# Nanobody edits against an Alistipes N-acetyltransferase

The nanobody covered a patch of strands and adjoining loops on an N-acetyltransferase from Alistipes sp. This surface was rich in acidic side chains, with aromatic and aliphatic residues and exposed backbone between them.

Target sequence: MAKHNVKNNRDEERYEMEVDGELAVIEYDFPQEGVIVLTHTFVPEHLEGRGLGSELVEAVLGDIRDQGWKMVPQCGFVAHYVQRHPQWEELLYNEVTVE

Starting nanobody: QVQLVESGGGLVQAGGSLRLSCAVSGRTDSVYAVGWFRQAPGKEREFVATITWRRGATLYADSVKGRFTISRDTAKNMVFLQMNSLKIEDTALYYCAVRLRSKNRPFSPNAPYDYWGQGTQVTVSS

In silico complex, binder last:
Amino acid sequence: MAKHNVKNNRDEERYEMEVDGELAVIEYDFPQEGVIVLTHTFVPEHLEGRGLGSELVEAVLGDIRDQGWKMVPQCGFVAHYVQRHPQWEELLYNEVTVE
Amino acid sequence: QVQLVESGGGLVQAGGSLRLSCAVSGRTDSVYAVGWFRQAPGKEREFVATITWRRGATLYADSVKGRFTISRDTAKNMVFLQMNSLKIEDTALYYCAVRLRSKNRPFSPNAPYDYWGQGTQVTVSS
Repeated sequence: MAKHNVKNNRDEERYEMEVDGELAVIEYDFPQEGVIVLTHTFVPEHLEGRGLGSELVEAVLGDIRDQGWKMVPQCGFVAHYVQRHPQWEELLYNEVTVE
Repeated sequence: QVQLVESGGGLVQAGGSLRLSCAVSGRTDSVYAVGWFRQAPGKEREFVATITWRRGATLYADSVKGRFTISRDTAKNMVFLQMNSLKIEDTALYYCAVRLRSKNRPFSPNAPYDYWGQGTQVTVSS
């Protein structure tokens, strides 16, 4: 099974995964250097139920780890995913150490 | 060049509220984020809150979370800090600061904001 390519679109400040001519995206901002806030997740309705949201999240979390960033998942989809996959908890920005 | 002017500081009793304003002027088309910082006498400057310009994403220091709210008005190039339930330990000189878009390269954990205001004093009394 081929995994879909996930691109970090820096100009639009979102990760993009194109499937069947449509985009699934995770939007973000960098309010502080090295801290990425994931603000919204959008998966087109006809792509739901195919595990594509999970594929997108896994690729995004992998990139965040490779970049050495910490994250704040303000979108519920990513927050829920991390709760169910605790190996990714190490990427969470530590709210008690704000300096 | 970007210029920052804070206002709204003053003397307030513990439990009270203040609203700080930061007016951002100059080359505002390159603003990425505006933050608030504070420095009490004899202490290092500490982060309080930040907001991004495009999407309005916010980040707060744990010590102020739930009590302070940062907001912005991009049309007027203003950033606000609403401070509620103030404590004596919130006494400090409060600065606004701006981060410009070109600062996302290269990554540096110690790369702070580009321009700083002069600060506005907040004094919380018992």

All structures and binding effects described here were predicted by computation, and none was measured in an experiment. Residues are numbered sequentially along each chain, not by an antibody scheme. Each mutant was made from, and compared with, the best design up to that point, called the baseline.

## G56T

Replacing the binder's Gly56 with threonine made the modelled interaction stronger. This CDR2 glycine had only grazed target Asp29, whereas Thr56 made a backbone hydrogen bond to target Gln74. Binder Arg55 also gained a backbone hydrogen bond to Asp29, while binder Ala57 stopped resting against that residue. Because the new bonds used the main chain, threonine may have helped by restricting a flexible loop. G56T was carried forward.

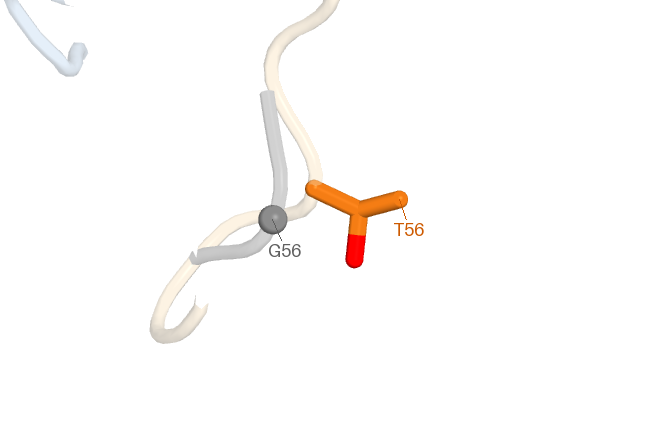
G56T, with the old residue in gray and the new one in orange; target residues, blue in close-ups, are too distant to appear here. Here and below, any dashes link polar atoms that lie close in one sampled model; a bond that most other predictions lack is treated as absent in the text.

## R55V

With R55V in CDR2, the modelled interaction became far weaker, and the edit was dropped. Binder Arg55 had hydrogen-bonded to the backbone of target Glu12, Glu13 and Tyr28, formed a salt bridge with target Glu27, and lain against the target's Asp29 and Thr39. The mutant could not be placed reliably on the target. Short, uncharged valine presumably could not replace a side chain that both reached the backbone and complemented the surrounding acids.

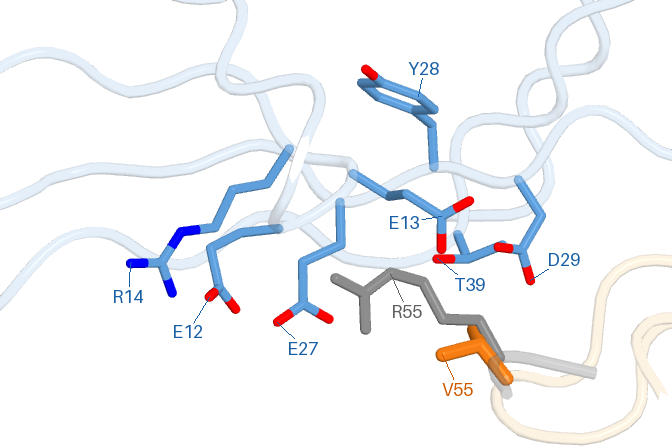
R55V laid onto the baseline's pose, among target Glu12, Glu13, Glu27, Tyr28, Asp29 and Thr39.

## T50F

T50F weakened the modelled interaction greatly and was not kept. The binder's Thr50, in CDR2, had sat against target Pro31, and with phenylalanine there no dependable complex was predicted. Aromatic rings often stack well on proline, but this site probably lacked room for one.

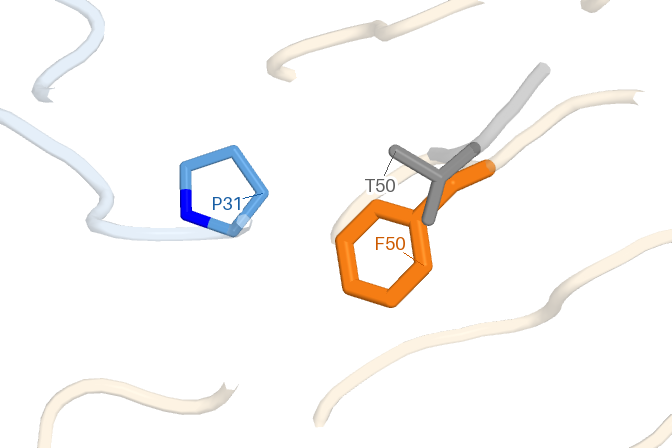
T50F beside target Pro31.

## T50M

Methionine at the same binder position also left the modelled interaction far weaker, so Thr50 stayed. The contact with target Pro31 gave way to an uncertain binding arrangement. Methionine is more flexible than phenylalanine, which suggested that even adaptable bulk fitted poorly here, although loss of the threonine hydroxyl could also have mattered.

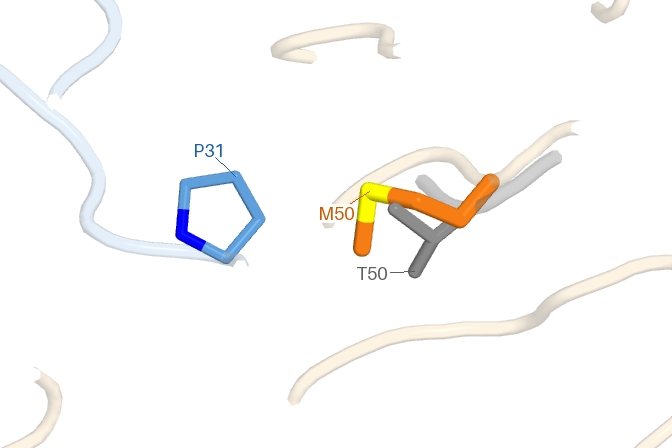
T50M beside target Pro31.

## R54N + L59I

The CDR2 pair R54N + L59I left the modelled interaction about the same, and the baseline stood. Binder Arg54 had formed salt bridges with target Glu12 and Glu13, while Asn54 found no lasting partner. Binder Ile59 kept the leucine's contacts with target Pro31, Gln32, Val35 and Tyr93 and added Val37. Nearby, binder Ala57 regained target Asp29, and binder Thr50 lost target Pro31. Either both edits were tolerated, or better packing offset the lost charge.

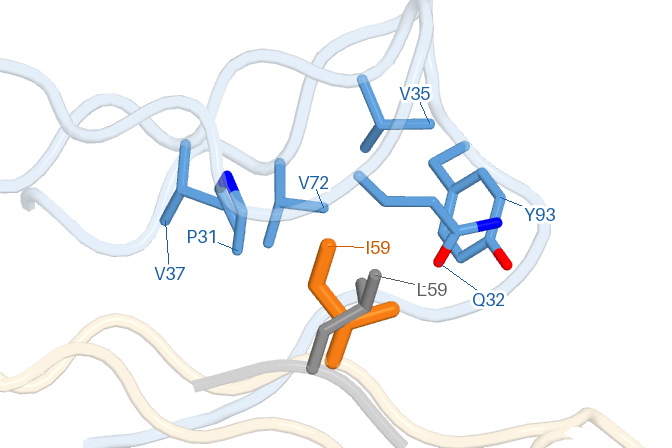
L59I among target Pro31, Gln32, Val35, Val37, Val72 and Tyr93.

## R99G

The modelled interaction was much weaker after R99G in CDR3, which was discarded. Binder Arg99 had hydrogen-bonded to the backbone of target Phe30, and the glycine mutant had no trustworthy placement. That bond alone hardly explained so large an effect. The arginine may also have supported the shape of CDR3, which glycine would tend to loosen.

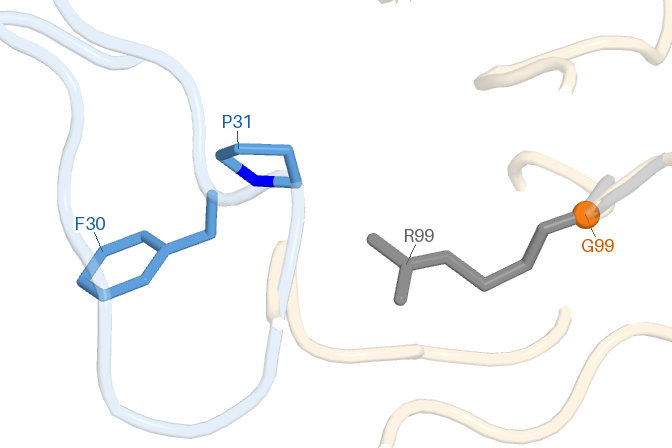
R99G laid onto the baseline's pose, near target Phe30 and Pro31.

## Y32R + R55G

Combining Y32R in CDR1 with R55G in CDR2 made the modelled interaction far weaker, and neither edit was retained. Binder Tyr32 had hydrogen-bonded to the backbone of target Phe30, and binder Arg55 had engaged the acidic patch around target Glu13, Glu27 and Asp29. No convincing complex emerged. An arginine in CDR1 apparently could not stand in for the one removed from CDR2, but this mutant did not separate the costs of the two edits.

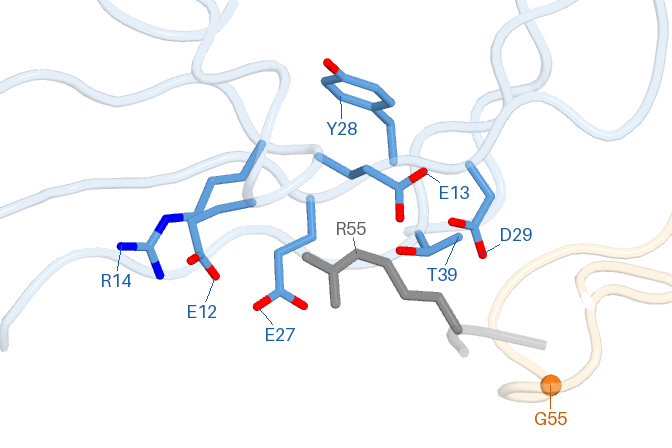
R55G laid onto the baseline's pose, with target Glu12, Glu13, Glu27, Tyr28 and Asp29.

## T56G + F107Y

T56G + F107Y gave a weaker modelled interaction and was set aside. In CDR3, binder Phe107 had leaned on target Arg10 and Phe30. Tyrosine kept those contacts and added hydrogen bonds to target Tyr28 and the Arg10 backbone. In CDR2, however, both binder position 56 and Thr58 lost their backbone hydrogen bonds to target Gln74. Given the earlier G56T result, the return to glycine was the likelier cause, and the value of tyrosine alone remained unknown.

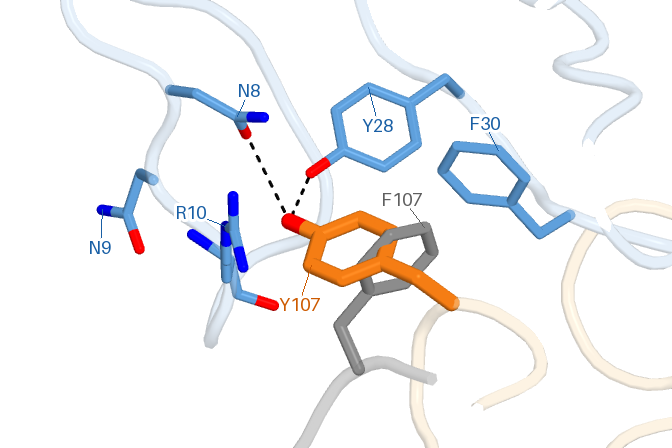
F107Y with the baseline laid onto the mutant's pose, near target Asn8, Arg10, Tyr28 and Phe30.

## R54K + T58I

Together, R54K + T58I strengthened the modelled interaction, and both CDR2 edits entered the baseline. Binder Lys54 kept the salt bridge to target Glu13 but not the one to Glu12. Binder Ile58 made the same backbone hydrogen bond to target Gln74 as threonine had, and the binder's framework residue Asp62 came to touch target Asn94. These modest shifts did not clearly explain the gain, and neither edit could be credited alone.

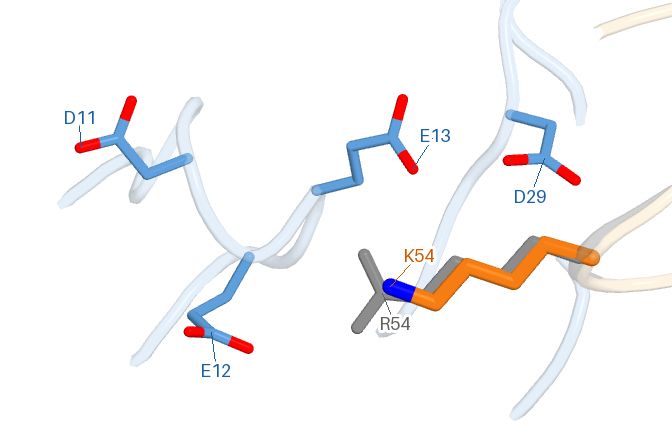
R54K near target Asp11, Glu12, Glu13 and Asp29.

## R105F

R105F in CDR3 produced a stronger modelled interaction and was carried forward. Binder Arg105 had made no persistent contact, whereas the phenylalanine settled against target Phe30. Its binder neighbours joined in: Pro106 met target Phe30, Phe107 reached target Trp69, and Asn110 made a backbone hydrogen bond to target Glu33. This aromatic cluster seemed to outweigh the separation of binder Arg55 from target Glu27 and of binder Phe47 from target Gln32.

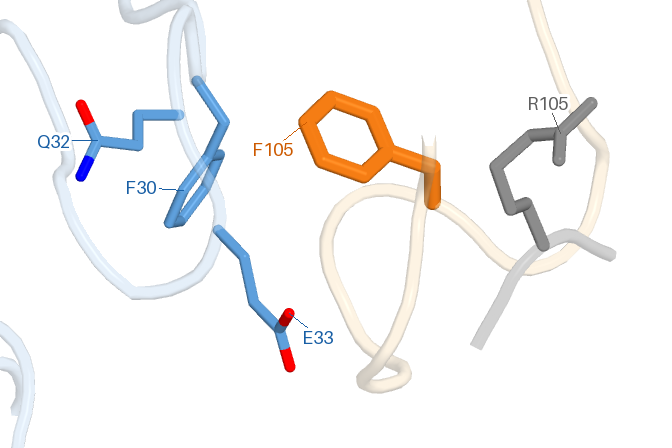
R105F beside target Phe30, Gln32 and Glu33.

## R55K

Exchanging binder Arg55 for lysine weakened the modelled interaction sharply, so arginine stayed. Lysine preserved the salt bridges to target Glu13 and Asp29 and the hydrogen bond to the target's Tyr28 backbone. It bonded to the backbone of Glu13 in place of Glu12, however, and its own backbone no longer bonded to Asp29. Positive charge was evidently not enough. The site probably suited arginine's flat guanidinium group, which can donate hydrogen bonds across a wider span.

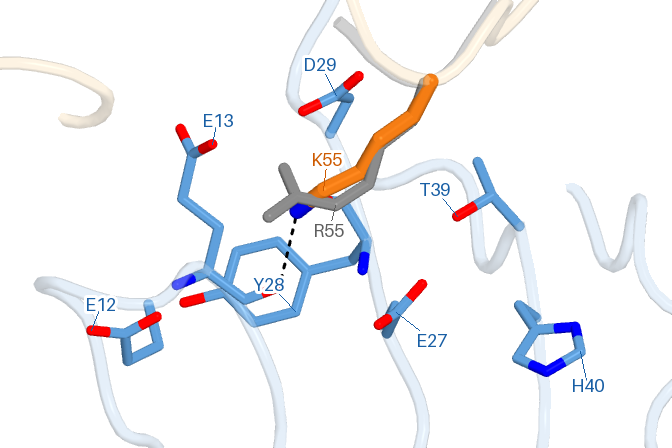
R55K among target Glu12, Glu13, Tyr28, Asp29 and Thr39.

## R55S

The R55S mutant had a far weaker modelled interaction and was dropped. Where binder Arg55 had bridged to target Glu13 and Asp29, serine yielded no reliable bound structure. Serine can form hydrogen bonds, but it likely lacked both the reach and the charge for this site.

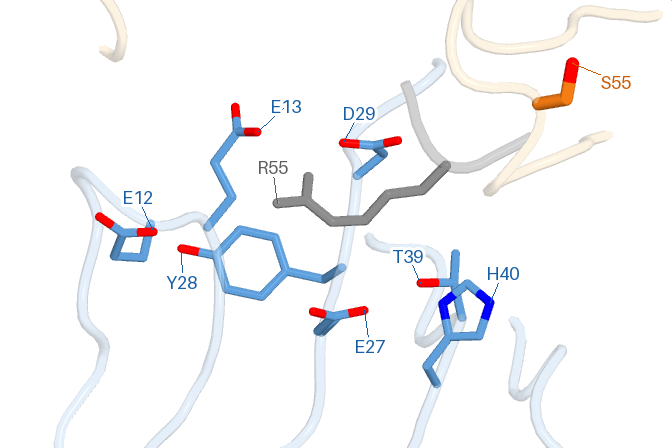
R55S laid onto the baseline's pose, among target Glu12, Glu13, Tyr28, Asp29 and Thr39.

## Y32V

Y32V in CDR1 made the modelled interaction much weaker, leaving the baseline unchanged. Binder Tyr32 had rested on target Phe30 and hydrogen-bonded to its backbone, while valine held no consistent contact. The effect spread to other binder residues: Arg55 lost its bond to the target's Tyr28 backbone and its salt bridge to target Asp29, and Arg101 lost its bridge to target Glu13. New bridges from binder Lys54 to target Glu13 and binder Arg55 to target Glu27 did not compensate. Tyrosine's length and hydroxyl may have kept this region aligned.

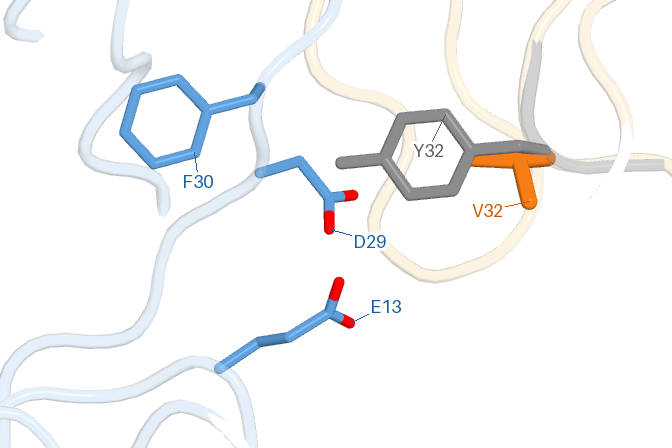
Y32V near target Glu13, Asp29 and Phe30.

## A111V

With A111V in CDR3, the modelled interaction grew stronger, and the mutant became the baseline. Both alanine and valine only brushed target Glu33, so the contacts did not explain the result. One possibility was that the branched side chain steadied the binder's own loop.

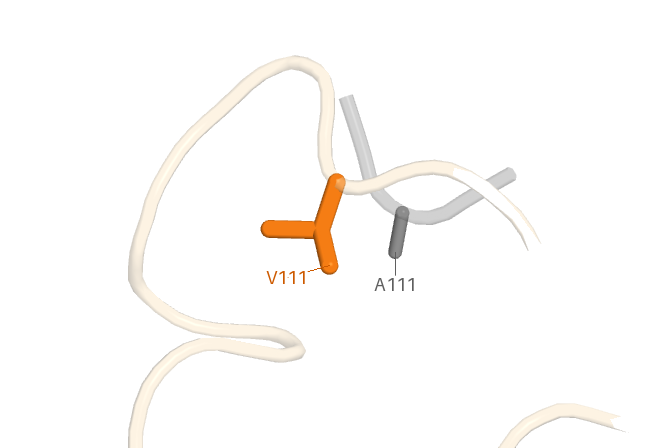
A111V, with no target residue near enough to be drawn.

## T50W

Tryptophan in place of binder Thr50 weakened the modelled interaction severely and was not adopted. Threonine had still been touching target Pro31, and the mutant could not be positioned with confidence. Taken with phenylalanine and methionine, this pointed to a tight size limit at this CDR2 position.

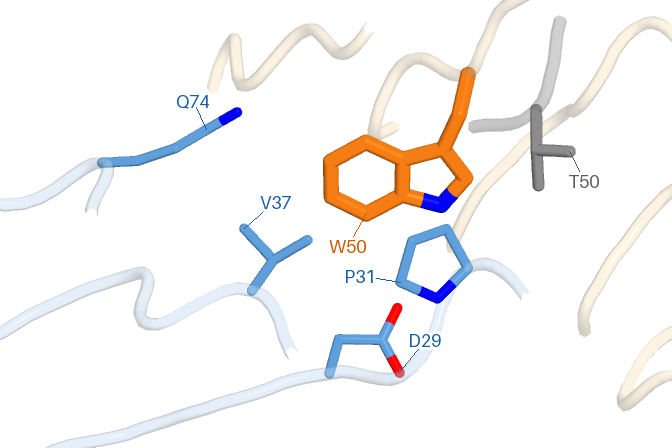
T50W with target Asp29, Pro31, Val37 and Gln74.

## P106A

A far weaker modelled interaction followed P106A in CDR3, so the proline stayed. Binder Pro106 had lain against target Phe30, whereas alanine merely skimmed target Arg10, and binder Asn110 lost its backbone hydrogen bond to target Glu33. Contacts appeared from binder Phe47, Tyr60 and Arg99 to target Gln32, Asn94 and Phe30, respectively, without making up the difference. Proline probably supplied both a packing surface and a rigid bend that positioned the loop.

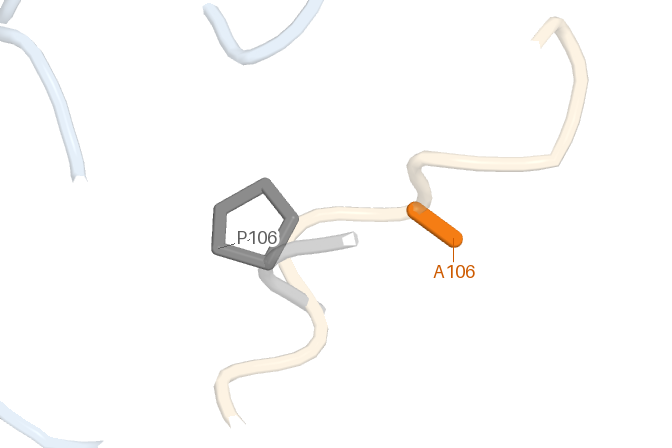
P106A with the baseline laid onto the mutant's pose and no target residue near enough to be drawn.

## A57I

A57I in CDR2 left the modelled interaction much weaker and was discarded. The methyl group of binder Ala57 had fitted against target Val37, and with isoleucine the binding geometry became uncertain. Although valine is a hydrophobic partner, the gap was probably too narrow for a larger, branched side chain.

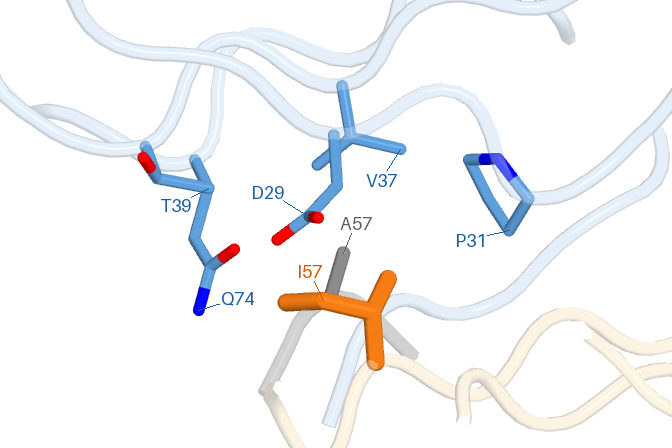
A57I among target Asp29, Pro31, Val37, Thr39 and Gln74.

## T52L

The modelled interaction became far weaker with T52L in CDR2, and the edit was not kept. Leucine still touched target Asp29 and Pro31 but could not make the hydrogen bond that binder Thr52 had offered Asp29. Binder Arg55 also lost hydrogen bonds to target Glu12 and Asp29 and its contact with target Thr39. New hydrogen bonds from binder Tyr32 to target Glu13 and binder Tyr113 to the target's Pro31 backbone did not rescue the mutant. A small hydroxyl side chain seemed to satisfy the aspartate while leaving room for the arginine.

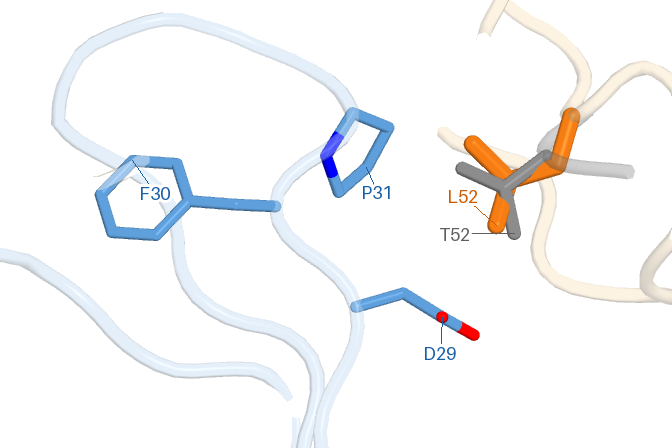
T52L beside target Asp29, Phe30 and Pro31.

## R54K + G56T + T58I + R105F + A111V

The best design overall carried R54K + G56T + T58I + R105F + A111V. Its modelled interaction was far stronger than that of the starting nanobody, and its interface was predicted with confidence.

Final nanobody: QVQLVESGGGLVQAGGSLRLSCAVSGRTDSVYAVGWFRQAPGKEREFVATITWKRTAILYADSVKGRFTISRDTAKNMVFLQMNSLKIEDTALYYCAVRLRSKNFPFSPNVPYDYWGQGTQVTVSS

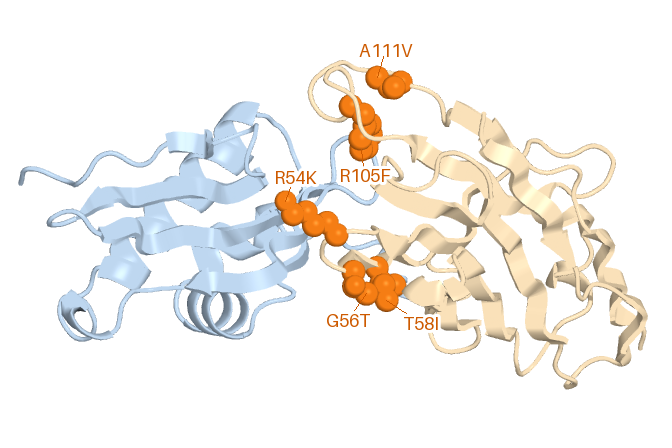
The whole final complex, with the target in pale blue, the binder in pale orange and side chains that differ from the start as orange spheres.

## What the predictions favored

The predictions favored a binder built around the target's Asp29, Phe30 and Pro31. On the acidic side, they called for arginine at binder position 55, pairing with target Glu13 and Asp29 and bonding to nearby backbone, with a small hydrogen-bonding threonine at position 52. The rest of CDR2 did best with compact Thr50 and Ala57 against target Pro31 and Val37, threonine rather than glycine at position 56 near target Gln74, and an aliphatic side chain at position 59. Binder positions 54 and 58 appeared more tolerant, although they were changed only in paired edits.

Around target Phe30, the favored binder residues were rings: Tyr32, Phe105 and Pro106, with Phe107 packed alongside. The binder's Arg99 and Val111 were also preferred, possibly for the shape of CDR3.

The changes to avoid in the binder were extra bulk at positions 50 and 57, a larger nonpolar residue at 52, trimming Tyr32, Arg99 or Pro106, and replacing Arg55, even with lysine. Acidic as this surface was, predicted binding appeared to depend more on the fit of each side chain than on the binder's total positive charge.